Interviewer: The target is the lactose/cellobiose-specific IIA subunit of a PTS system from Coriobacteriales: MDDMNKIEMACFEIIANVGSARSCFIEAIDLAGEGKIEEAEARVAEGEQFFLTGHAKHGEMIAQEAGGEHIDPSIILIHAEDQLMSAETFKILAGKFIDLAKKNA

The starting binder is an antibody Fv, numbered sequentially along each chain: VH: EVQLVQSGAEVKKPGSSVKVSCKASGYSSVAYAGSWVRQAPGQGLEWMGVIIAYFGITNYAQKFQGRVTITADESTSTAYMELSSLRSEDTAVYYCARQDFDPGVRGVYWGQGTLVTVSS VL: NFMLTQPHSVSESPGKTVTISCTRSSGSIGSNPVQWYQQRPGSAPTTVIYQTHERPSGVPDRFSGSIDSSSNSASLTISGLKTEDEADYYCQSIDFSSLVEVFGGGTKLTVL

Here is the predicted structure of the unmutated complex.
């Protein structure tokens, strides 16, 4: 196992990337509500790139623990997990609001 | 809303050190980055370094490597920037800035600035 | 590491629209979120755009942020220009994998 700083940085990278993703998804919802469908879809795509980056970092941590290298739970790890779930929820919601806006266009 | 309040202006002699504080209020978070930026008279913003305060993980701009130390005391919600071996070209306004990612406090917040004057 | 390049100055008349560019020298502009700061003379910077597109509470909706992958740049657009918008504007990007922050050189906006 590398030193504890690398795990803590990985958690921070997850939080930062999925925070950027969540921001994009919320803005896509706003754009869809304004009828700007193409802009909303572009914003979701932008958010998906950030989300994939954070999700990939999280997957590396899962693979490390599955390979037998224990990761101690911590408040920052729990926070990284909750922010990842939050961003995924807003991704799903952004898609649904865009679909609704298309139906009303 | 996060508010950042910095320590007062300082006048320093060349070769000495200065330590500027930055106290945060109005929030509770484990995931933020605390940055230090300076601005010499008539110049733009110059990044000095950053701390992930909860862990004390730092990185410094190469120009300041070896002269700058950024620390945080989470018990008082205060960050510090210490710049050593001061020269006249270090005369500037020093700002702390904080980027927070948590939904209730997300944003980038700036301190009011601290003038440090280095003169003989 | 990369650089962010801004025009030194821009000007435009009240009521018109201005766009301030922020061009990234290497790597994709979309790889890291872009912040925009406003600084009036004698004052600390304040945030007008964070995470590329978002306006903080209290920032008018006439401020907007965007990116363009073909020119590898971010833009701050201010419509309905007002005299109080006269200020210096800085873009910034943070690479969290390396903990490196990059500021643009700043753009002086004059409202004439």
């Amino acid at each position: 196992m590398d030193d504890m700083n690398k795990i803590e940085m990985a958690c921070f990278e997850i939080i930062a990337n999925v925070g950027s993703a969540r921001s994009c998804f919320i803005e896509a919802i706003d754009l869809a509500g304004e009828g700007k469908i193409e802009e909303a879809e572009a914003r979701v795509a932008e958010g998906e790139q950030f989300f994939l980056t954070g999700h990939a970092k999280h997957g590396e941590m899962i693979a490390q623990e599955a390979g037998g290298e224990h990761i101690d739970p911590s408040i920052i790890l729990i926070h990284a997990e909750d922010q990842l779930m939050s961003a995924e929820t807003f991704k799903i919601l952004a898609g649904k609001f865009i679909d609704l806006a298309k139906k009303n266009a | 809303e996060v508010q950042l309040v910095q320590s007062g202006a300082e006048v320093k002699k060349p070769g000495s050190s200065v330590k500027v504080s930055c106290k945060a209020s109005g929030y509770s978070s484990v995931a933020y980055a605390g940055s230090w930026v300076r601005q010499a008279p008539g110049q733009g913003l110059e990044w000095m370094g950053v701390i992930i305060a909860y862990f004390g993980i730092t990185n410094y701009a190469q120009k300041f490597q070896g002269r700058v130390t950024i620390t945080a005391d989470e018990s008082t919600s205060t960050a510090y920037m210490e710049l050593s071996s001061l020269r006249s070209e270090d005369t500037a306004v020093y700002y702390c800035a904080r980027q927070d990612f948590d939904p209730g406090v997300r944003g980038v917040y700036w301190g009011q600035g601290t003038l440090v004057t280095v003169s003989s | 590491n990369f650089m962010l390049t801004q025009p030194h100055s821009v000007s435009e008349s009240p009521g018109k629209t201005v766009t301030i560019s922020c061009t990234r020298s290497s790597g994709s502009i979309g790889s890291n979120p872009v912040q925009w700061y406003q600084q009036r003379p004698g004052s600390a910077p304040t945030t007008v755009i964070y995470q590329t597109h978002e306006r903080p509470s209290g920032v008018p909706d006439r401020f907007s942020g965007s990116i363009d992958s073909s020119s590898n740049s971010a833009s701050l657009t201010i419509s309905g220009l007002k005299t109080e918008d006269e200020a210096d504007y800085y873009c910034q990007s943070i690479d969290f994998s390396s903990l490196v922050e990059v500021f643009g050189g700043g753009t002086k906006l004059t409202v004439l």

Where does it sit?

Designer: On a helical face of the target. The heavy-chain loops cover a largely hydrophobic patch around target Met9, Phe12, Ile15, Ala16 and Ile76. The light-chain loops share that patch, cover Phe50 and reach a polar stretch containing Ser23, Glu27, Arg43 and Glu46. All structures and shifts in binding here are computed, not measured.

Interviewer: What does light-chain His53→Asn do?

Designer: Predicted affinity falls. In CDR-L2, the histidine lies against target Arg43 and Glu46 and hydrogen-bonds to both. The smaller asparagine probably cannot supply the same reach and packing, though this design has no reliable pose to confirm it. The start remains the working design.

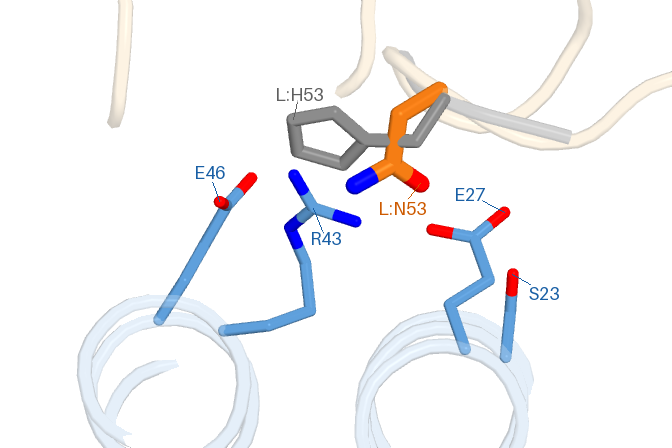
Light-chain His53→Asn overlaid on the earlier pose, with the old side chain gray, the new one orange and target residues, including Arg43 and Glu46, blue. Each close-up shows one of several predicted models, with close polar atoms joined by dashes; the text counts only contacts that most of the models share.

Interviewer: And heavy-chain Asp102→Ile?

Designer: It also lowers predicted affinity and is dropped. This CDR-H3 aspartate hydrogen-bonds to target His79, which an isoleucine side chain cannot do. That may explain the loss, but the new binding geometry is uncertain.

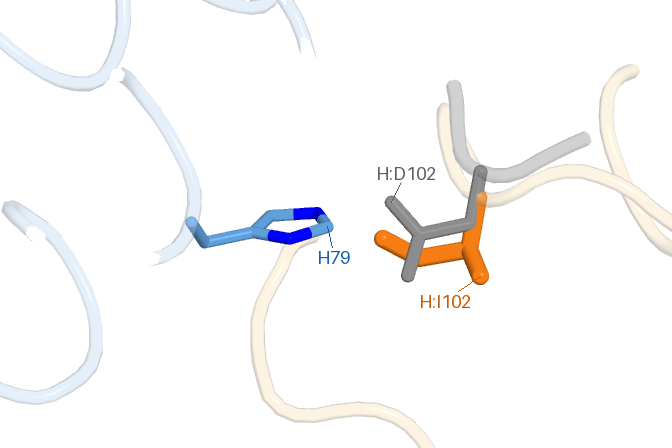
Heavy-chain Asp102→Ile overlaid on the earlier pose beside target His79.

Interviewer: What about heavy-chain Ala31→Leu?

Designer: Predicted affinity rises. Alanine in CDR-H1 touches target Ile15, while leucine reaches Ile76 too, plausibly filling more of the hydrophobic patch. The gain comes even though heavy-chain Val30 and Asp102 lose their contacts with target His79, and light-chain Leu99 leaves target Met9. Leu31 enters the working design.

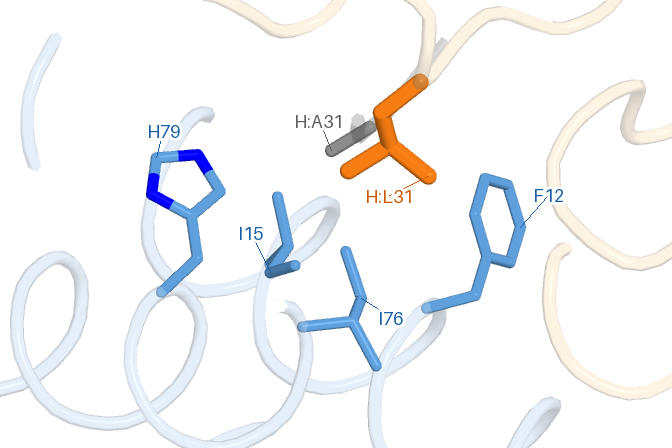
Heavy-chain Ala31→Leu among target Phe12, Ile15, Ile76 and His79.

Interviewer: How do heavy-chain Tyr54→Asn and Phe101→Leu fare together?

Designer: Predicted affinity is about the same, so neither is kept. Tyr54 in CDR-H2 only grazes target Ile76, while Phe101 in CDR-H3 rests on Phe12 and Ala16. Neither replacement holds a steady contact. Light-chain Leu99 returns to target Met9, which may offset the lost packing.

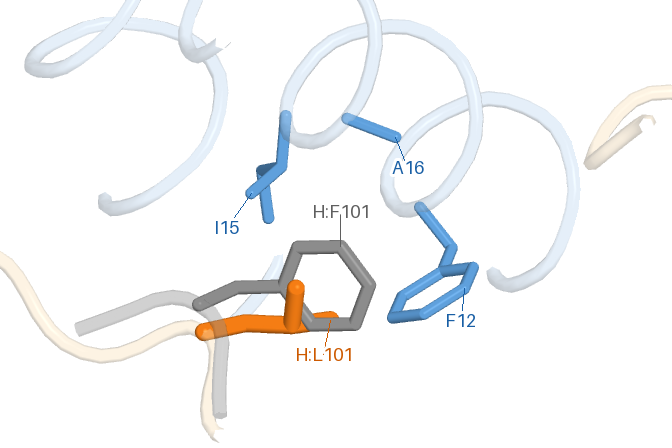
Heavy-chain Phe101→Leu near target Phe12, Ile15 and Ala16.

Interviewer: And heavy-chain Phe55→Met with heavy-chain Phe101→Ser?

Designer: Predicted affinity falls sharply, and the working design stands. Phe55 in CDR-H2 lies against target Glu8 and Ile76, and Phe101 against Phe12 and Ala16. Removing both rings probably strips too much cover from the patch, but there is no dependable pose, and neither edit can take the blame alone.

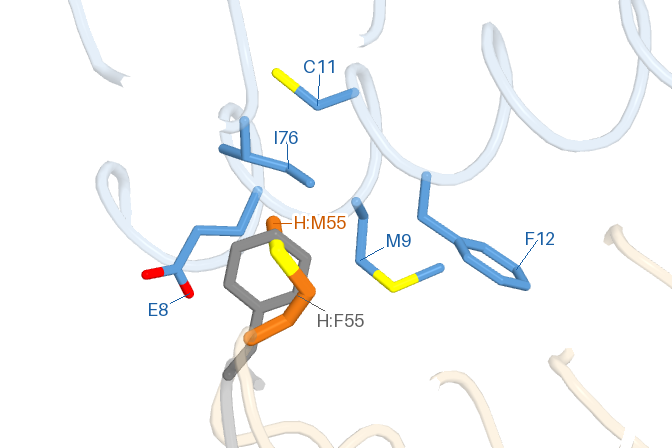
Heavy-chain Phe55→Met overlaid on the earlier pose near target Glu8, Phe12 and Ile76.

Interviewer: What happens with heavy-chain Phe55→Glu?

Designer: There is a large fall in predicted affinity, so phenylalanine stays. The new contacts are uncertain, but glutamate would bring a negative charge near target Glu8 and give up the ring's packing against Ile76. Either could be costly.

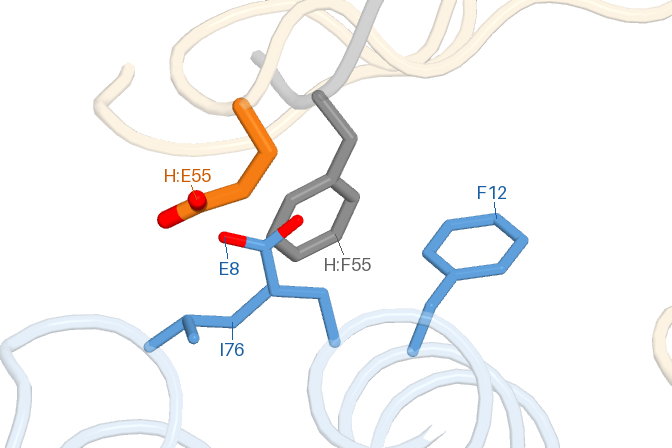
Heavy-chain Phe55→Glu with target Glu8, Phe12 and Ile76.

Interviewer: How about heavy-chain Ile52→Ser with light-chain Asn32→Ser?

Designer: Predicted affinity falls steeply, and both are discarded. Ile52 in CDR-H2 presses against target Phe12, whereas Asn32 in CDR-L1 merely brushes Phe50. Losing the hydrophobic isoleucine seems the likelier cause, though the edits come together and this design cannot be placed with confidence.

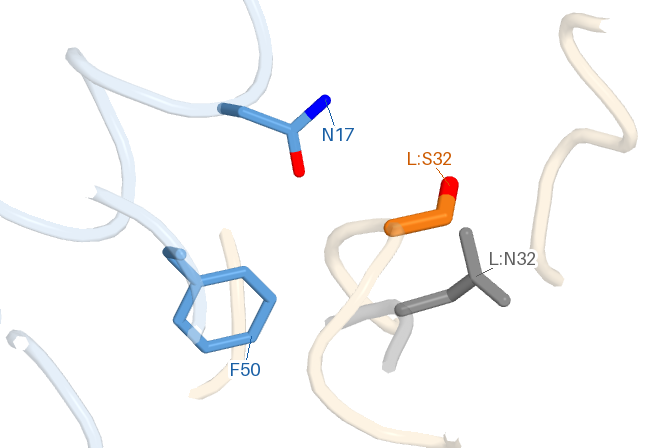
Light-chain Asn32→Ser near target Asn17 and Phe50.

Interviewer: What does light-chain Phe96→Ile do?

Designer: It raises predicted affinity and joins the working design. In CDR-L3, isoleucine keeps the ring's contacts with target Phe12 and Ala16 and adds Glu13, suggesting that a smaller, branched side chain fits better. Elsewhere, light-chain Glu54 and Leu99 settle against target Glu27 and Met9, respectively. Heavy-chain Arg106 is also no longer close to target Arg22, which may ease repulsion.

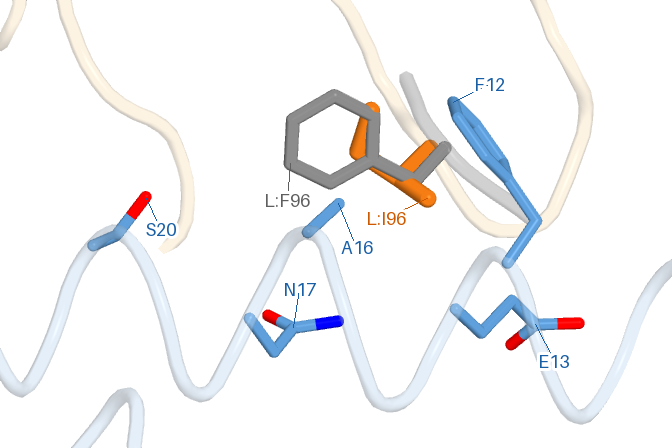
Light-chain Phe96→Ile among target Phe12, Glu13 and Ala16.

Interviewer: And heavy-chain Pro103→Trp?

Designer: Predicted affinity rises, and tryptophan is carried forward. The local contacts do not explain why, since both residues only skim target Arg22 and Gln83 from CDR-H3. Heavy-chain Tyr54 now rests on target Ile76, so the benefit may be indirect.

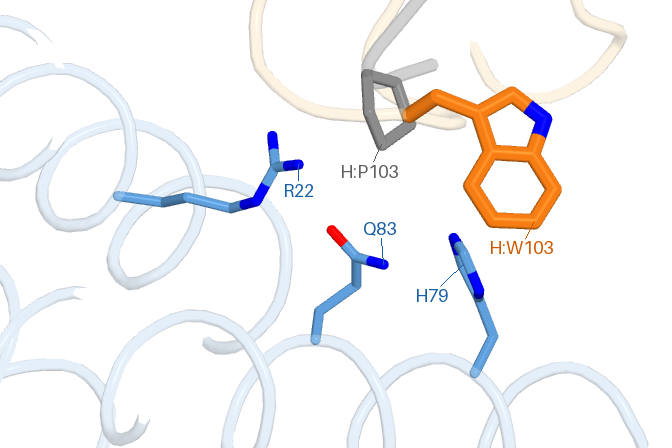
Heavy-chain Pro103→Trp beside target Arg22, His79 and Gln83.

Interviewer: What comes of light-chain Pro33→Leu?

Designer: A steep fall in predicted affinity, so proline stays in CDR-L1. Either residue contacts target Phe50, but with leucine, light-chain Gln51 loses its hydrogen bond and packing with target Ser20, and light-chain Glu54 stops packing against Glu27. New contacts with target His79 and Glu13 apparently do not compensate. Proline's compact, rigid ring may help seat the neighboring loop.

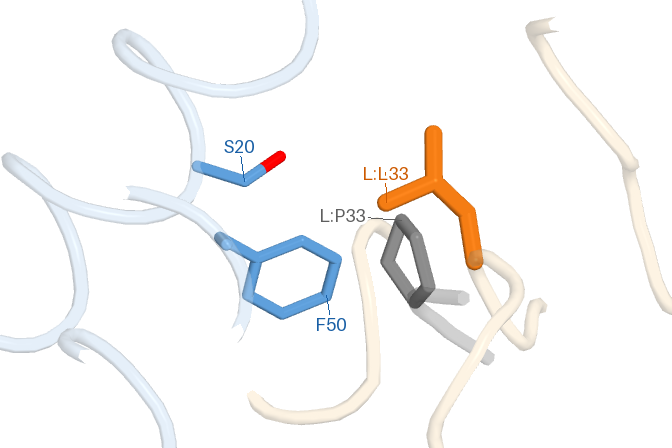
Light-chain Pro33→Leu with target Ser20 and Phe50.

Interviewer: And light-chain Ser97→Asp?

Designer: Predicted affinity falls. Serine in CDR-L3 makes only glancing contact with target Met9 and Glu13. Aspartate puts a negative charge close to that glutamate, and the two probably repel. The working design keeps serine.

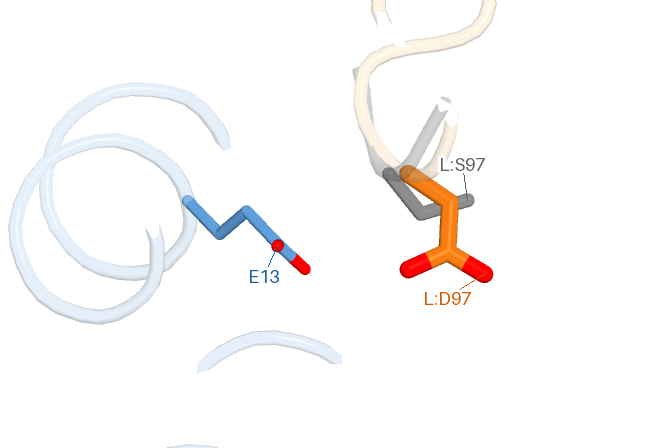
Light-chain Ser97→Asp beside target Glu13.

Interviewer: What about heavy-chain Asp102→Pro with light-chain Leu99→Val?

Designer: Predicted affinity falls a long way, and neither is retained. In the current working design, Asp102 again bonds to target His79, through both backbone and side chain. Proline, which lacks a backbone NH and a polar side chain, makes no lasting contact. Valine preserves leucine's contact with target Met9, so proline is the stronger suspect, though it is not isolated. Packing also shifts, with target Ile15 passing from heavy-chain Leu31 to Phe55.

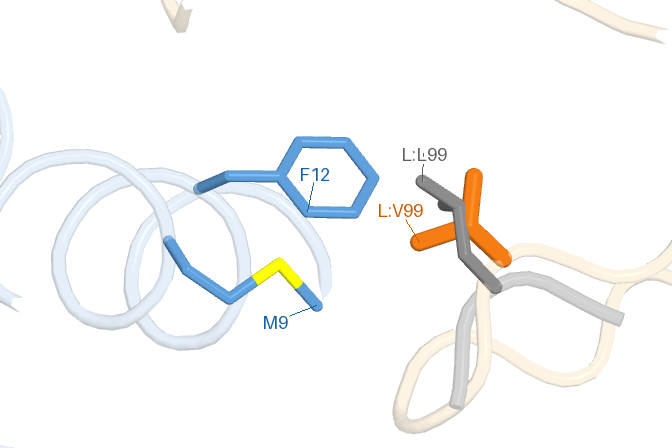
Light-chain Leu99→Val near target Met9 and Phe12.

Interviewer: How does light-chain Ser28→Ala fare?

Designer: Predicted affinity holds about level. The CDR-L1 serine scarcely reaches target Gln49, so there seems little to lose when alanine lets go. Light-chain Gln51 gains packing against target Ser23 without evident benefit, and the working design is unchanged.

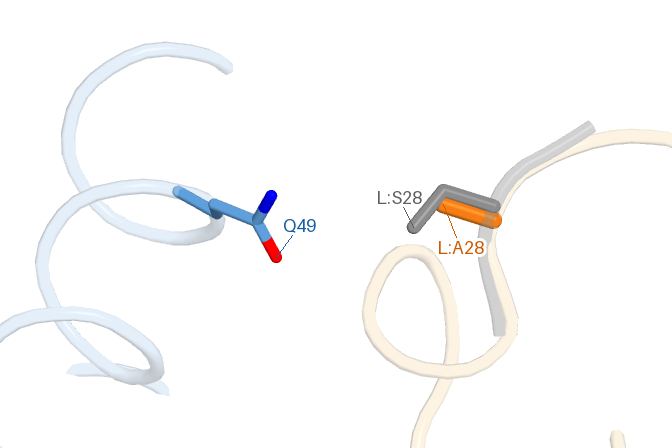
Light-chain Ser28→Ala beside target Gln49.

Interviewer: And heavy-chain Phe55→Tyr with light-chain Gly30→Phe?

Designer: Predicted affinity falls sharply, and both are set aside. Tyrosine keeps target Glu8 and Ile76 and adds Phe12. In CDR-L1, phenylalanine lies against target Glu46, Gln49 and Phe50, where glycine only brushes the latter two. Those added contacts do not explain a fall. Among other shifts, however, heavy-chain Leu31, Tyr54 and Phe101 lose target Ile15, Ile76 and Ala16, respectively, so the extra bulk may disturb the wider fit.

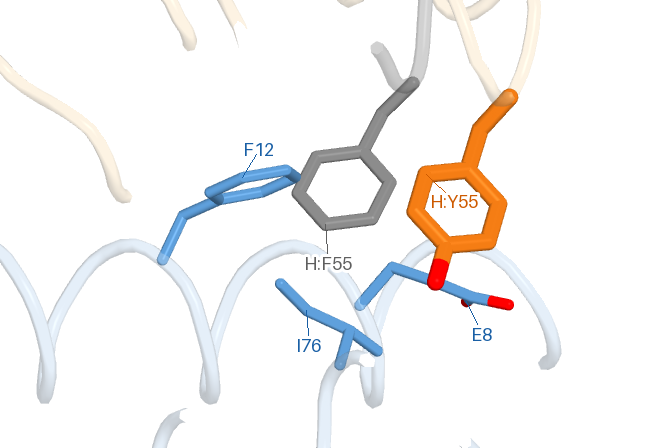
Heavy-chain Phe55→Tyr with target Glu8, Phe12 and Ile76.

Interviewer: What happens with heavy-chain Val30→Phe and light-chain Glu54→Gln?

Designer: Predicted affinity rises, and both enter the working design. Valine in CDR-H1 has no stable contact by now, while phenylalanine reaches target Ile76 and His79. In CDR-L2, glutamine stays against target Glu27 and replaces a like-charge pairing with a hydrogen bond. Light-chain Ser28 also gains a hydrogen bond to target Gln49. Both edits make chemical sense, but their contributions cannot be separated.

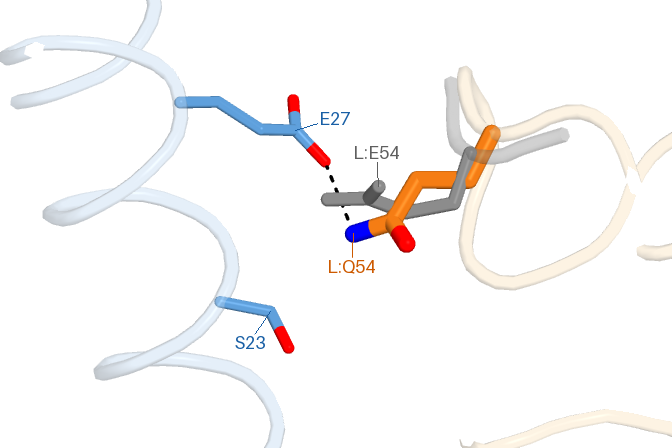
Light-chain Glu54→Gln near target Ser23 and Glu27.

Interviewer: And light-chain Gln51→Glu?

Designer: Predicted affinity is essentially unchanged, so glutamine stays. Either CDR-L2 residue hydrogen-bonds to target Ser20, whose hydroxyl can partner an amide or a carboxylate. Heavy-chain Arg106 gains packing and a bond to the backbone of target Ala16, while light-chain Ser28 loses its bond to Gln49, perhaps an even trade.

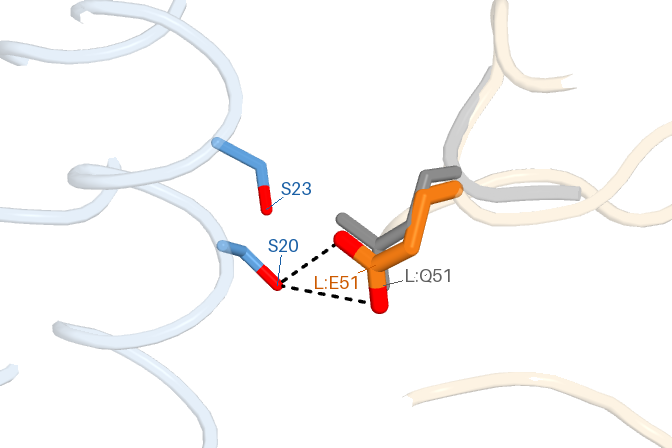
Light-chain Gln51→Glu beside target Ser20 and Ser23.

Interviewer: Which design ranks highest overall?

Designer: The one carrying heavy-chain Val30→Phe, Ala31→Leu and Pro103→Trp with light-chain Glu54→Gln and Phe96→Ile. Its predicted affinity is far above the start's, and its interface is modelled with confidence. Its sequence is: VH: EVQLVQSGAEVKKPGSSVKVSCKASGYSSFLYAGSWVRQAPGQGLEWMGVIIAYFGITNYAQKFQGRVTITADESTSTAYMELSSLRSEDTAVYYCARQDFDWGVRGVYWGQGTLVTVSS VL: NFMLTQPHSVSESPGKTVTISCTRSSGSIGSNPVQWYQQRPGSAPTTVIYQTHQRPSGVPDRFSGSIDSSSNSASLTISGLKTEDEADYYCQSIDISSLVEVFGGGTKLTVL

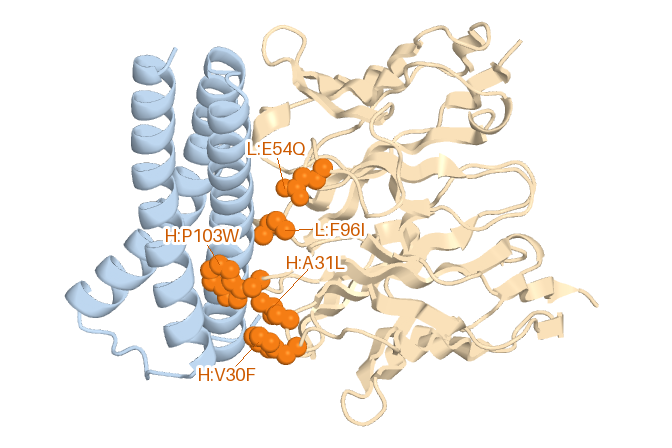
The whole final complex, with the target pale blue, the binder pale orange and side chains that differ from the start as orange spheres.

Interviewer: What does this target want from a binder?

Designer: The predictions favor well-fitted hydrophobic cover over target Phe12, Ile15, Ala16 and Ile76. Single edits support heavy-chain Leu31 and Phe55 and light-chain Ile96, while support for heavy-chain Phe30 and Ile52 comes only from paired edits. Tryptophan is preferred to proline at heavy-chain 103, near target Arg22, for less clear reasons.

Around that patch, they favor compact light-chain Pro33 against target Phe50, along with hydrogen-bonding partners: light-chain His53 for target Arg43 and Glu46, glutamine or glutamate at light-chain 51 for Ser20, and probably neutral light-chain Gln54 for Glu27. Heavy-chain Asp102 is worth keeping, although its bond to target His79 comes and goes.

They disfavor negative charges beside target Glu8 or Glu13, and designs that put serine in place of the large side chains covering Phe12. Extra bulk needs judging across the whole interface, because a side chain can touch more of the target while the design's predicted affinity falls.